The starting design was a 126-residue nanobody set against an HTH luxR-type domain-containing protein from Acetobacter, possibly just one domain of that protein. The structures and binding outcomes here all came from computation, and none from measurement.

The target sequence: MTPSVRFPRQAKISCLLTEGLSIKEAALKMGISEGTARQMVKEIFARLEINSQNKLISFVKSVNFIC

The starting nanobody: QVQLQESGGGLVQAGGSLRLSCAASERGVILAAMGWFRQGPGKEREFAAAIKLASGTTYYADSVKGRFTISRDNDKNTVYLQMNSLKPDDTAVYYCAASTSALSYSGLTESNFEYWGQGTQVTVSS

The two are predicted to dock like this:
């Protein structure tokens, strides 16, 4: 998967989690496996150097234009 | 496509101050870091300052440390560069830059930044 395709999907899953969906629910909405979704979240955590979903949600809310 | 828009450049006397702003205006991309590079007359573009957007960790080139402060707006993908105690050697075009990945521990180079503004001129007269 190319970097440009990965980035839009990472933004999408982050927005769904911020709306209150679980990783499983976000995966279903995106049409991907739960394992794929969990790997995306792990990669987002590494890119941002954060260690929790709550920190991801706080970050996404603080930057307003991701979603 | 991320678009970066700089503002705040201009002419200032040595010893003076300026604050540069850079606003990111694009959806669908998570930015991990933003920063500033500068290019003086006849020089290579060099790193000035950067901030990690999630943690708030800051980095500065030795040439500006103690005089420049990078910060971000809590509610926007906007970063500021407060430049104090300006010197003629600070004269440059200042470019805002953004990265989608974690910054390297070995330093901050142009290759680590995917998105660039058009630049804003800062001129410091003696």

Residues are numbered sequentially along each chain, with no antibody numbering scheme. From CDR1, the binder's I30 lay among the target's Q10, A11, I44, L48 and I66 and made a backbone hydrogen bond to its R47, while the binder's R27 rested on the target's F65 and C67. From CDR2, L53 and A54 leaned on the target's F59, and K52 formed a salt bridge with its E49. From CDR3, T100 met the target's F7 and R47, and A102 its E49. The framework joined in too, with A24, R72, D75, K76 and N77 along the target's S62 to F65. Each round tested a variant against the incumbent, the best design up to then.

We begin with A54->V, in CDR2, where the binder's alanine touched only the target's F59. What this mutation produced was tighter predicted binding, and the variant became the incumbent. Valine kept F59 and reached the target's L48 as well. Its two extra methyl groups probably filled space between these hydrophobic side chains, enough to outweigh a lost hydrogen bond from the binder's R72 to the target's S62.

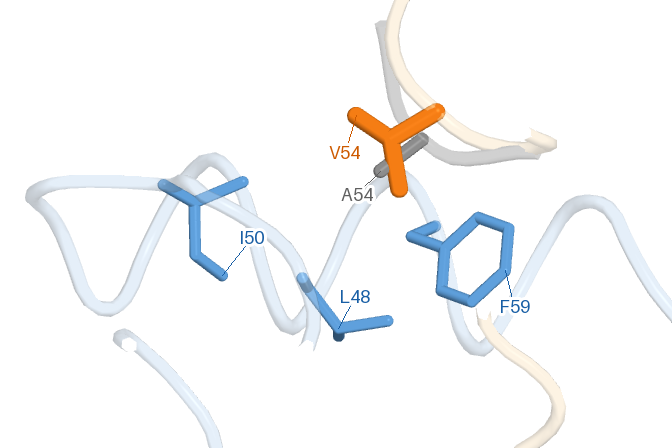
A54->V beside the target's L48, I50 and F59, with the old side chain in gray, the new one in orange and target residues in blue. Throughout, dashed lines are the polar contacts of just the one model drawn; a bond that most other predictions lack is treated as absent in the text.

Next door came L53->H, replacing a binder leucine that also lay against the target's F59. In the model, this appeared to compromise binding, and the incumbent stayed. The variant could not be placed reliably, so there were no new contacts to read. A polar imidazole may be a poorer partner than leucine for a phenyl ring here.

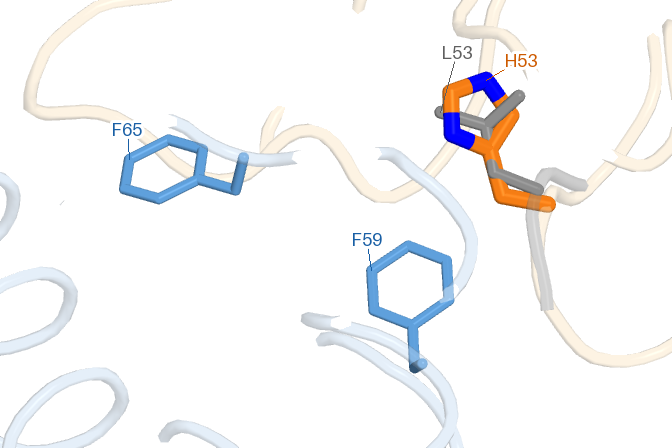
L53->H with the target's F59 and F65.

The same leucine, still resting on the target's F59, was then changed by L53->I. Where this mutation was made, predicted affinity fell sharply, and leucine was retained. Again no dependable pose emerged. Isoleucine is as large and as greasy as leucine but branches nearer the backbone, so taken with histidine, it suggested that shape mattered as well as hydrophobicity.

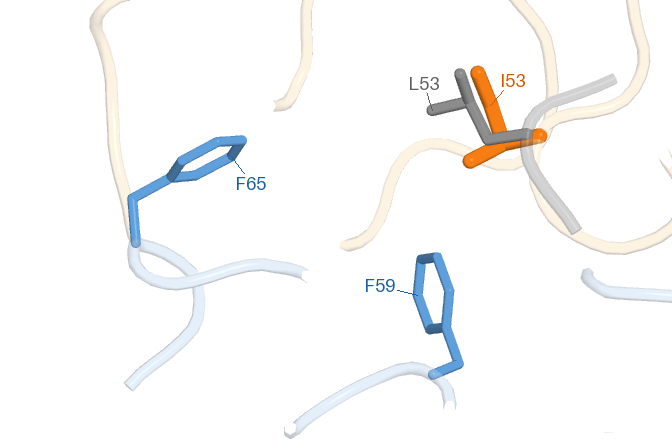
L53->I with the target's F59 and F65.

The following round paired G28->T/T100->V. The binder's G28, in CDR1, grazed the target's F7, P8, A11, F65 and I66, while T100, in CDR3, sat against F7 with a backbone hydrogen bond to the target's R47. Placed in the incumbent, the pair shifted predicted binding favorably, and both were carried forward. T28 still only brushed the surface, V100 kept the threonine's contacts, and the binder's V29 gained the target's P8. Threonine may have steadied a flexible loop, and valine may have suited F7 by trading a hydroxyl for a methyl, but their shares could not be separated.

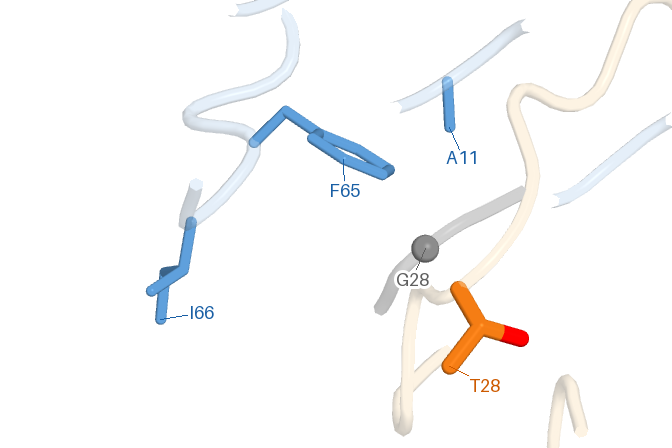
G28->T near the target's A11, F65 and I66.

Then came I30->M/V54->W. By now the binder's I30 was nestled among the target's A11, L48, F59 and F65, with its backbone bond to R47, and V54 touched the target's L48, I50 and F59. With this variant, the binder was expected to hold the target far more loosely, and it was set aside. Its position on the target was uncertain. A bulky indole might have crowded the patch, or a flexible methionine might have fitted less snugly than isoleucine.

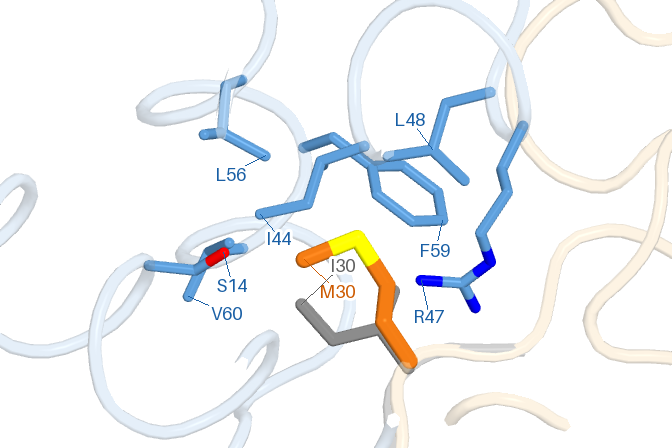
I30->M, overlaid on the earlier design's pose, among target residues including I44, R47, L48 and F59.

V29->Y changed the CDR1 valine that lay on the target's helical F7 and P8. What it produced was much weaker predicted binding, so valine stayed. The model settled on no clear arrangement, and a plausible reading is that a long aromatic side chain did not fit where a compact, nonpolar one had.

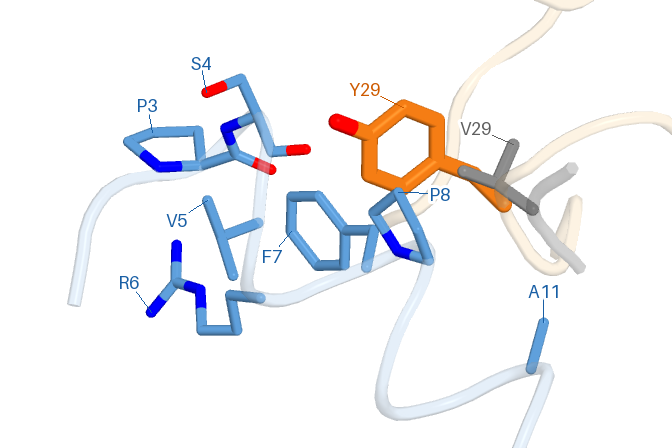
V29->Y, overlaid on the earlier design's pose, beside the target's P3 to P8 and A11.

The next round moved along CDR3 with Y105->P/T109->V, at binder positions that made no consistent contact with the target. In the computation, the pair appeared to boost binding, and it joined the incumbent. Neither new residue engaged the target either, though the framework's D75 gained a further hydrogen bond to the target's N64. Proline and valine may have favored a useful loop shape, but the contacts do not show how, or which mutation mattered.

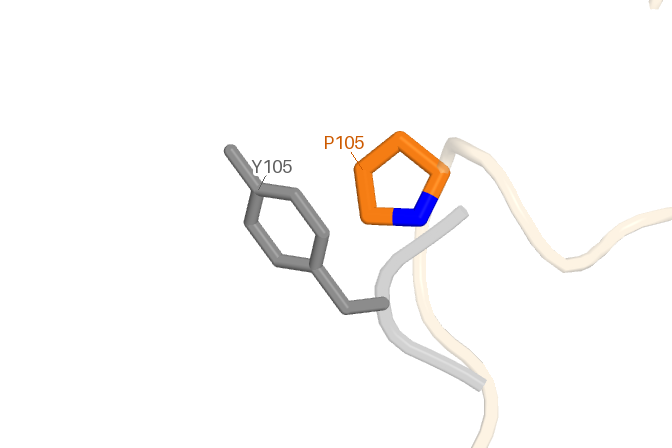
Y105->P, with the earlier binder overlaid on the variant's pose and no target residue near enough to draw.

V29->T returned to the binder's valine on the target's F7 and P8. Where it was made, computed affinity dropped steeply, and the incumbent held. Threonine kept F7 but lost P8. In the framework, K76 picked up the target's F59, while N74 let go of the target's V63 and D75 lost its bonds to N64. Threonine is nearly valine's shape, so its hydroxyl was the likely problem. Together with tyrosine, it pointed to a site suited to something small and nonpolar.

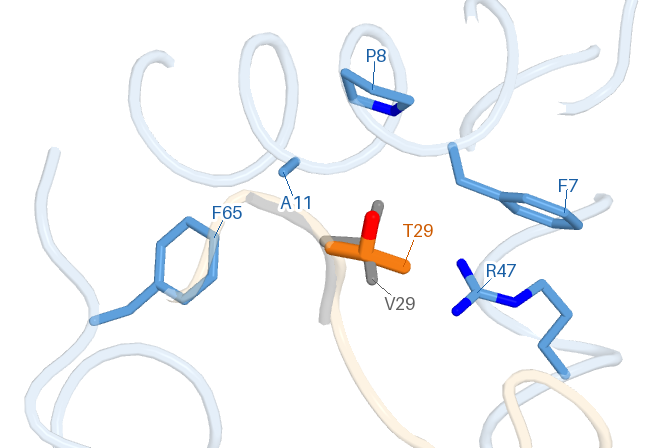
V29->T with the target's F7, P8, A11, R47 and F65.

L31->I altered a CDR1 leucine that only skimmed the target's L48 and F59. Put into the incumbent, it shifted predicted binding unfavorably and was dropped. Isoleucine skimmed the same residues, but the binder's R27 exchanged its hydrogen bonds to the backbone of the target's V63 and N64 for packing against V63, and the binder's N74 lost its contact there. Branching close to the backbone may have nudged the loop out of position.

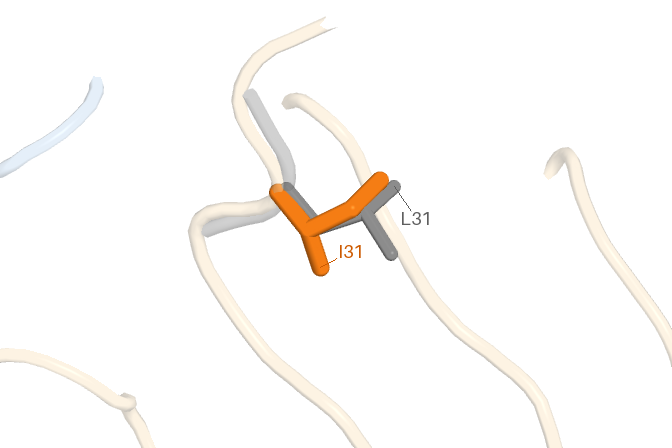
L31->I, with no target residue near enough to draw.

A32->W/A102->H followed. The binder's A32, in CDR1, lightly touched the target's R47 and L48, while A102, in CDR3, lay against the target's E49 and shared a backbone-to-backbone hydrogen bond with R47. With both rings in place, the binder was predicted to bind far more loosely, and the alanines were kept. No trustworthy pose was found. The backbones approached closely here, so either ring may have lacked room.

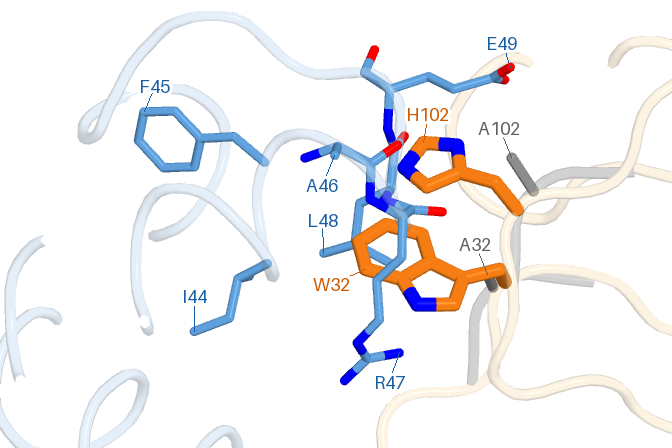
A32->W/A102->H, overlaid on the earlier design's pose, along the target's I44 to E49.

L53->F/S101->A combined the binder's leucine on the target's F59 with a CDR3 serine that just brushed the target's R47. What the pair produced was a large loss of predicted binding, and neither was kept. F53 still met F59, A101 still brushed R47, and the binder's V54 gained the target's I50. However, the framework's N74, D75 and N77 each lost an interaction with the target's V63 or N64. The larger ring may have displaced the binder, consistent with a need for leucine's shape, though the missing serine hydroxyl could also have counted.

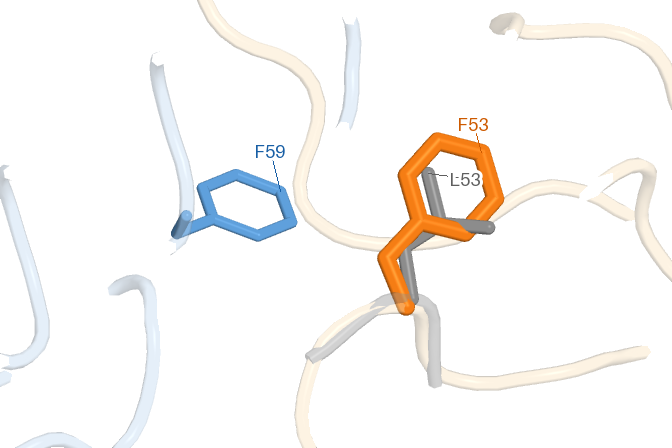
L53->F beside the target's F59.

V100->L/A102->L lengthened two CDR3 side chains, the valine on the target's F7 and the alanine on its E49, both hydrogen bonded through the backbone to its R47. In the model, this appeared to compromise binding severely, and the incumbent remained. L100 kept valine's contacts, but L102 had no lasting hold on the target. The binder's R27 moved its bonding from the target's V63 and N64 to I66, N77 gained the target's N64, and N74 lost V63. The lost contacts make crowding at 102 a suspect, although that mutation was not tested alone.

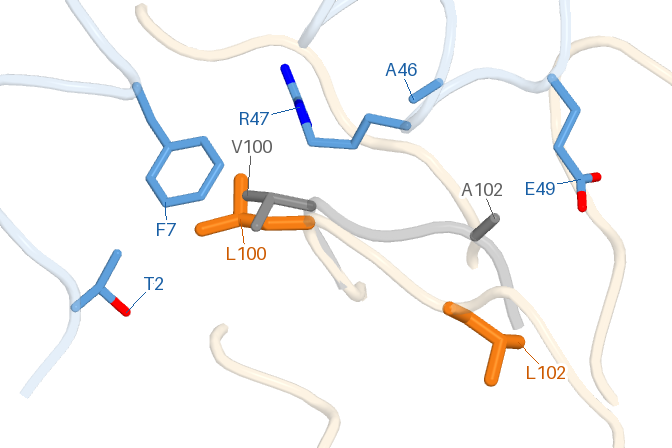
V100->L/A102->L with the target's T2, F7, A46, R47 and E49.

In L31->V/V54->I, the binder's L31 had been at the fringe of the target's L48 and F59, and V54 was then resting on F59 alone. Where these mutations were made, predicted affinity slipped, and both were left behind. I54 spread across the target's L48, I50 and F59, and V31 stayed peripheral. Yet the binder's R27 and N74 lost the same interactions as with L31->I. That repetition hinted that early branching at 31 was costly, leaving the merit of I54 unresolved.

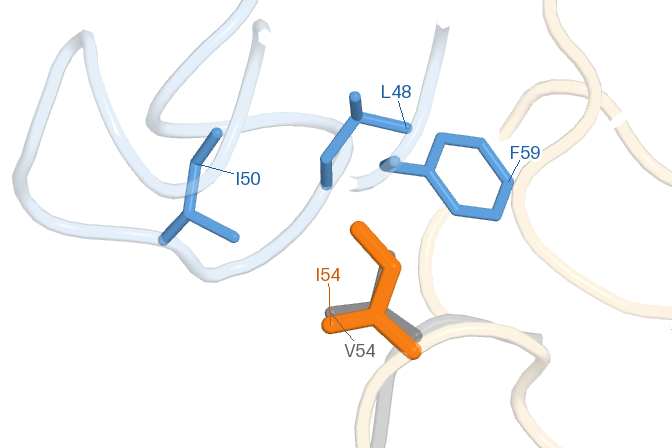
V54->I with the target's L48, I50 and F59.

V54->F/V100->Q replaced the binder's valine on the target's F59 and its valine beside the target's F7 and R47. Placed in the incumbent, the pair shifted predicted binding very unfavorably, so both valines stayed. The complex was too uncertain to inspect. Phenylalanine may have been too large, as tryptophan may have been earlier, or glutamine too polar for the target's F7.

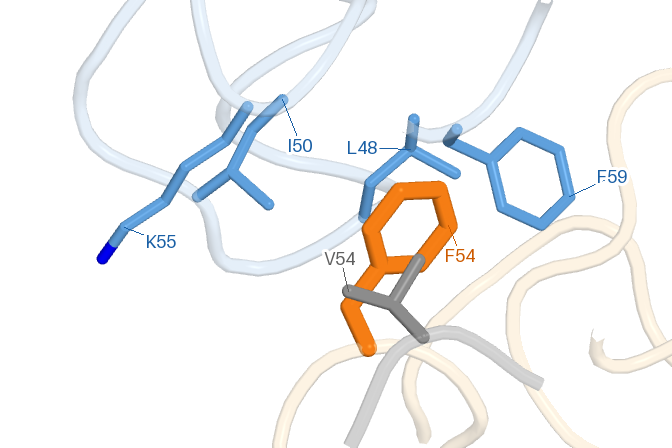
V54->F with the target's L48, I50, K55 and F59.

T28->M changed the CDR1 threonine that glanced off the target's P8, A11 and F65. Carrying it, the binder was expected to bind much more loosely, and threonine was retained. Methionine added only a faint touch on the target's F7, and the binder's V54 gained the target's I50. Meanwhile the neighboring R27 lost both the target's F65 and its bond to the V63 backbone, and N74 lost V63. The longer side chain probably disturbed the seating of CDR1.

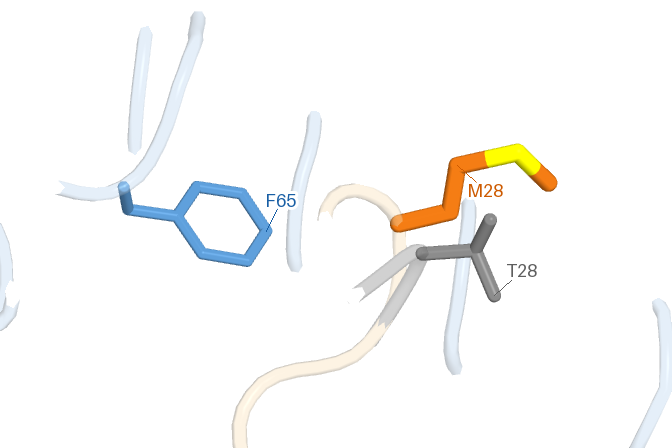
T28->M beside the target's F65.

A33->M concerned a CDR1 alanine with no regular target contact. What this mutation produced was tighter predicted binding, and it entered the incumbent. Methionine also stayed clear of the target, while the binder's V54 gained the target's I50. That contact had appeared in losing variants too, so it was hardly a full explanation. Methionine may have supported the loops by packing within the nanobody.

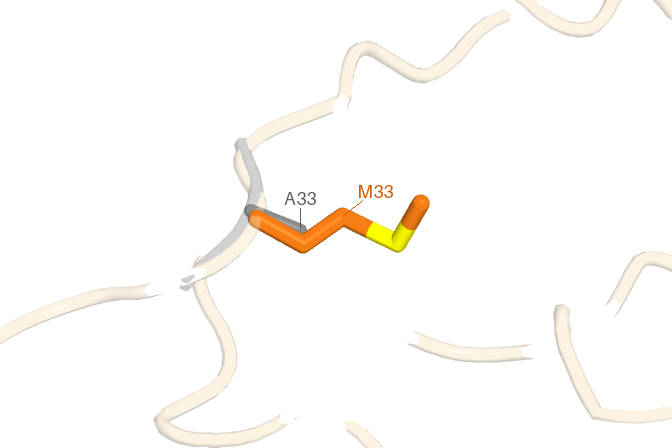
A33->M, with no target residue near enough to draw.

One position back, A32->P replaced the binder's alanine at the edge of the target's R47 and L48. By the computation, it appeared to compromise binding, and alanine stayed. Proline actually made firmer contact with L48, so the contacts do not account for the loss. Its ring restricts the backbone and removes an amide hydrogen, which may have suited this loop poorly.

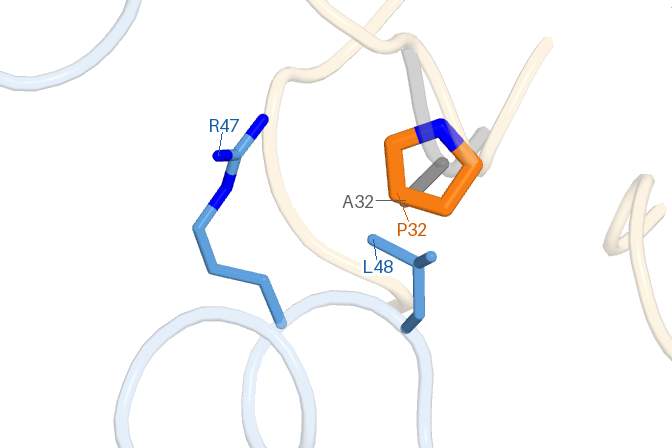
A32->P with the target's R47 and L48.

T28->F/I30->H put two rings into CDR1. The binder's T28 had lightly met the target's F7, P8, A11 and F65, and I30 had sat among its A11, L48, F59 and F65. Where this pair was introduced, predicted affinity plunged, and the incumbent stood. F28 only grazed F7 and F65, and H30 had a backbone bond to the target's R47 but none of isoleucine's packing. The binder's R27, V29 and D75 each lost an interaction too. Polarity in a hydrophobic hollow was a likely cost, and bulk at 28, given the methionine result, may have been another.

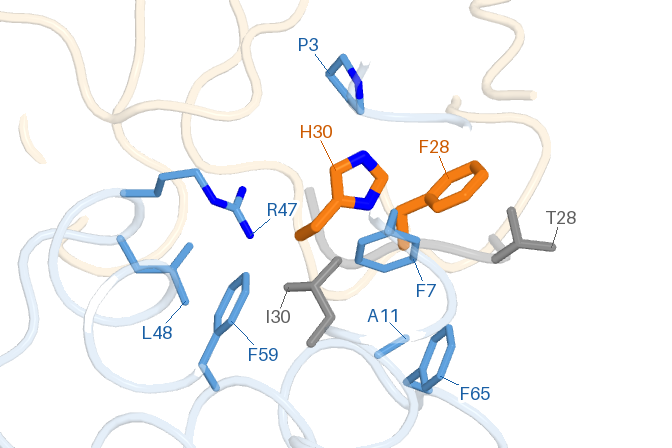
T28->F/I30->H among target residues including F7, A11, R47, L48, F59 and F65.

The best design overall therefore carried G28->T/A33->M/A54->V/T100->V/Y105->P/T109->V. It was predicted to bind far better than the start, with a confidently modelled interface.

Its sequence: QVQLQESGGGLVQAGGSLRLSCAASERTVILAMMGWFRQGPGKEREFAAAIKLVSGTTYYADSVKGRFTISRDNDKNTVYLQMNSLKPDDTAVYYCAASVSALSPSGLVESNFEYWGQGTQVTVSS

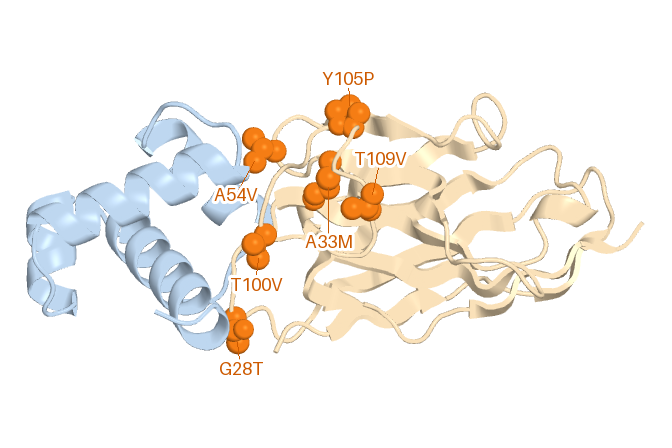
The whole final complex, with the target in pale blue, the binder in pale orange and the side chains that differ from the start as orange spheres.

So what did this target want from a binder? The predictions favored closely fitted aliphatic side chains on its hydrophobic surface: the binder's I30 among the target's A11, L48, F59 and F65, L53 on F59, V54 across L48, I50 and F59, V29 on F7 and P8, and V100 on F7. Around these they favored polar anchors, with the binder's K52 paired to the target's E49, and S101 and the backbone of a small A102 bonded to its R47. The binder's R27, N74, D75 and N77 held the target's V63 to F65, a grip that frayed in many weaker variants.

Behind the contact surface, the predictions preferred threonine at binder position 28, leucine at 31, alanine at 32 and methionine at 33, with P105 and V109 as a pair. They argued against hydroxyl-bearing replacements at 29, a long side chain at 28, early branching at 31 or 53, and proline at 32. Every variant that brought a new aromatic ring to the interface also fared worse, though often alongside a second mutation. On this surface, the model favored modest hydrophobic additions that left the surrounding hydrogen bonds largely in place.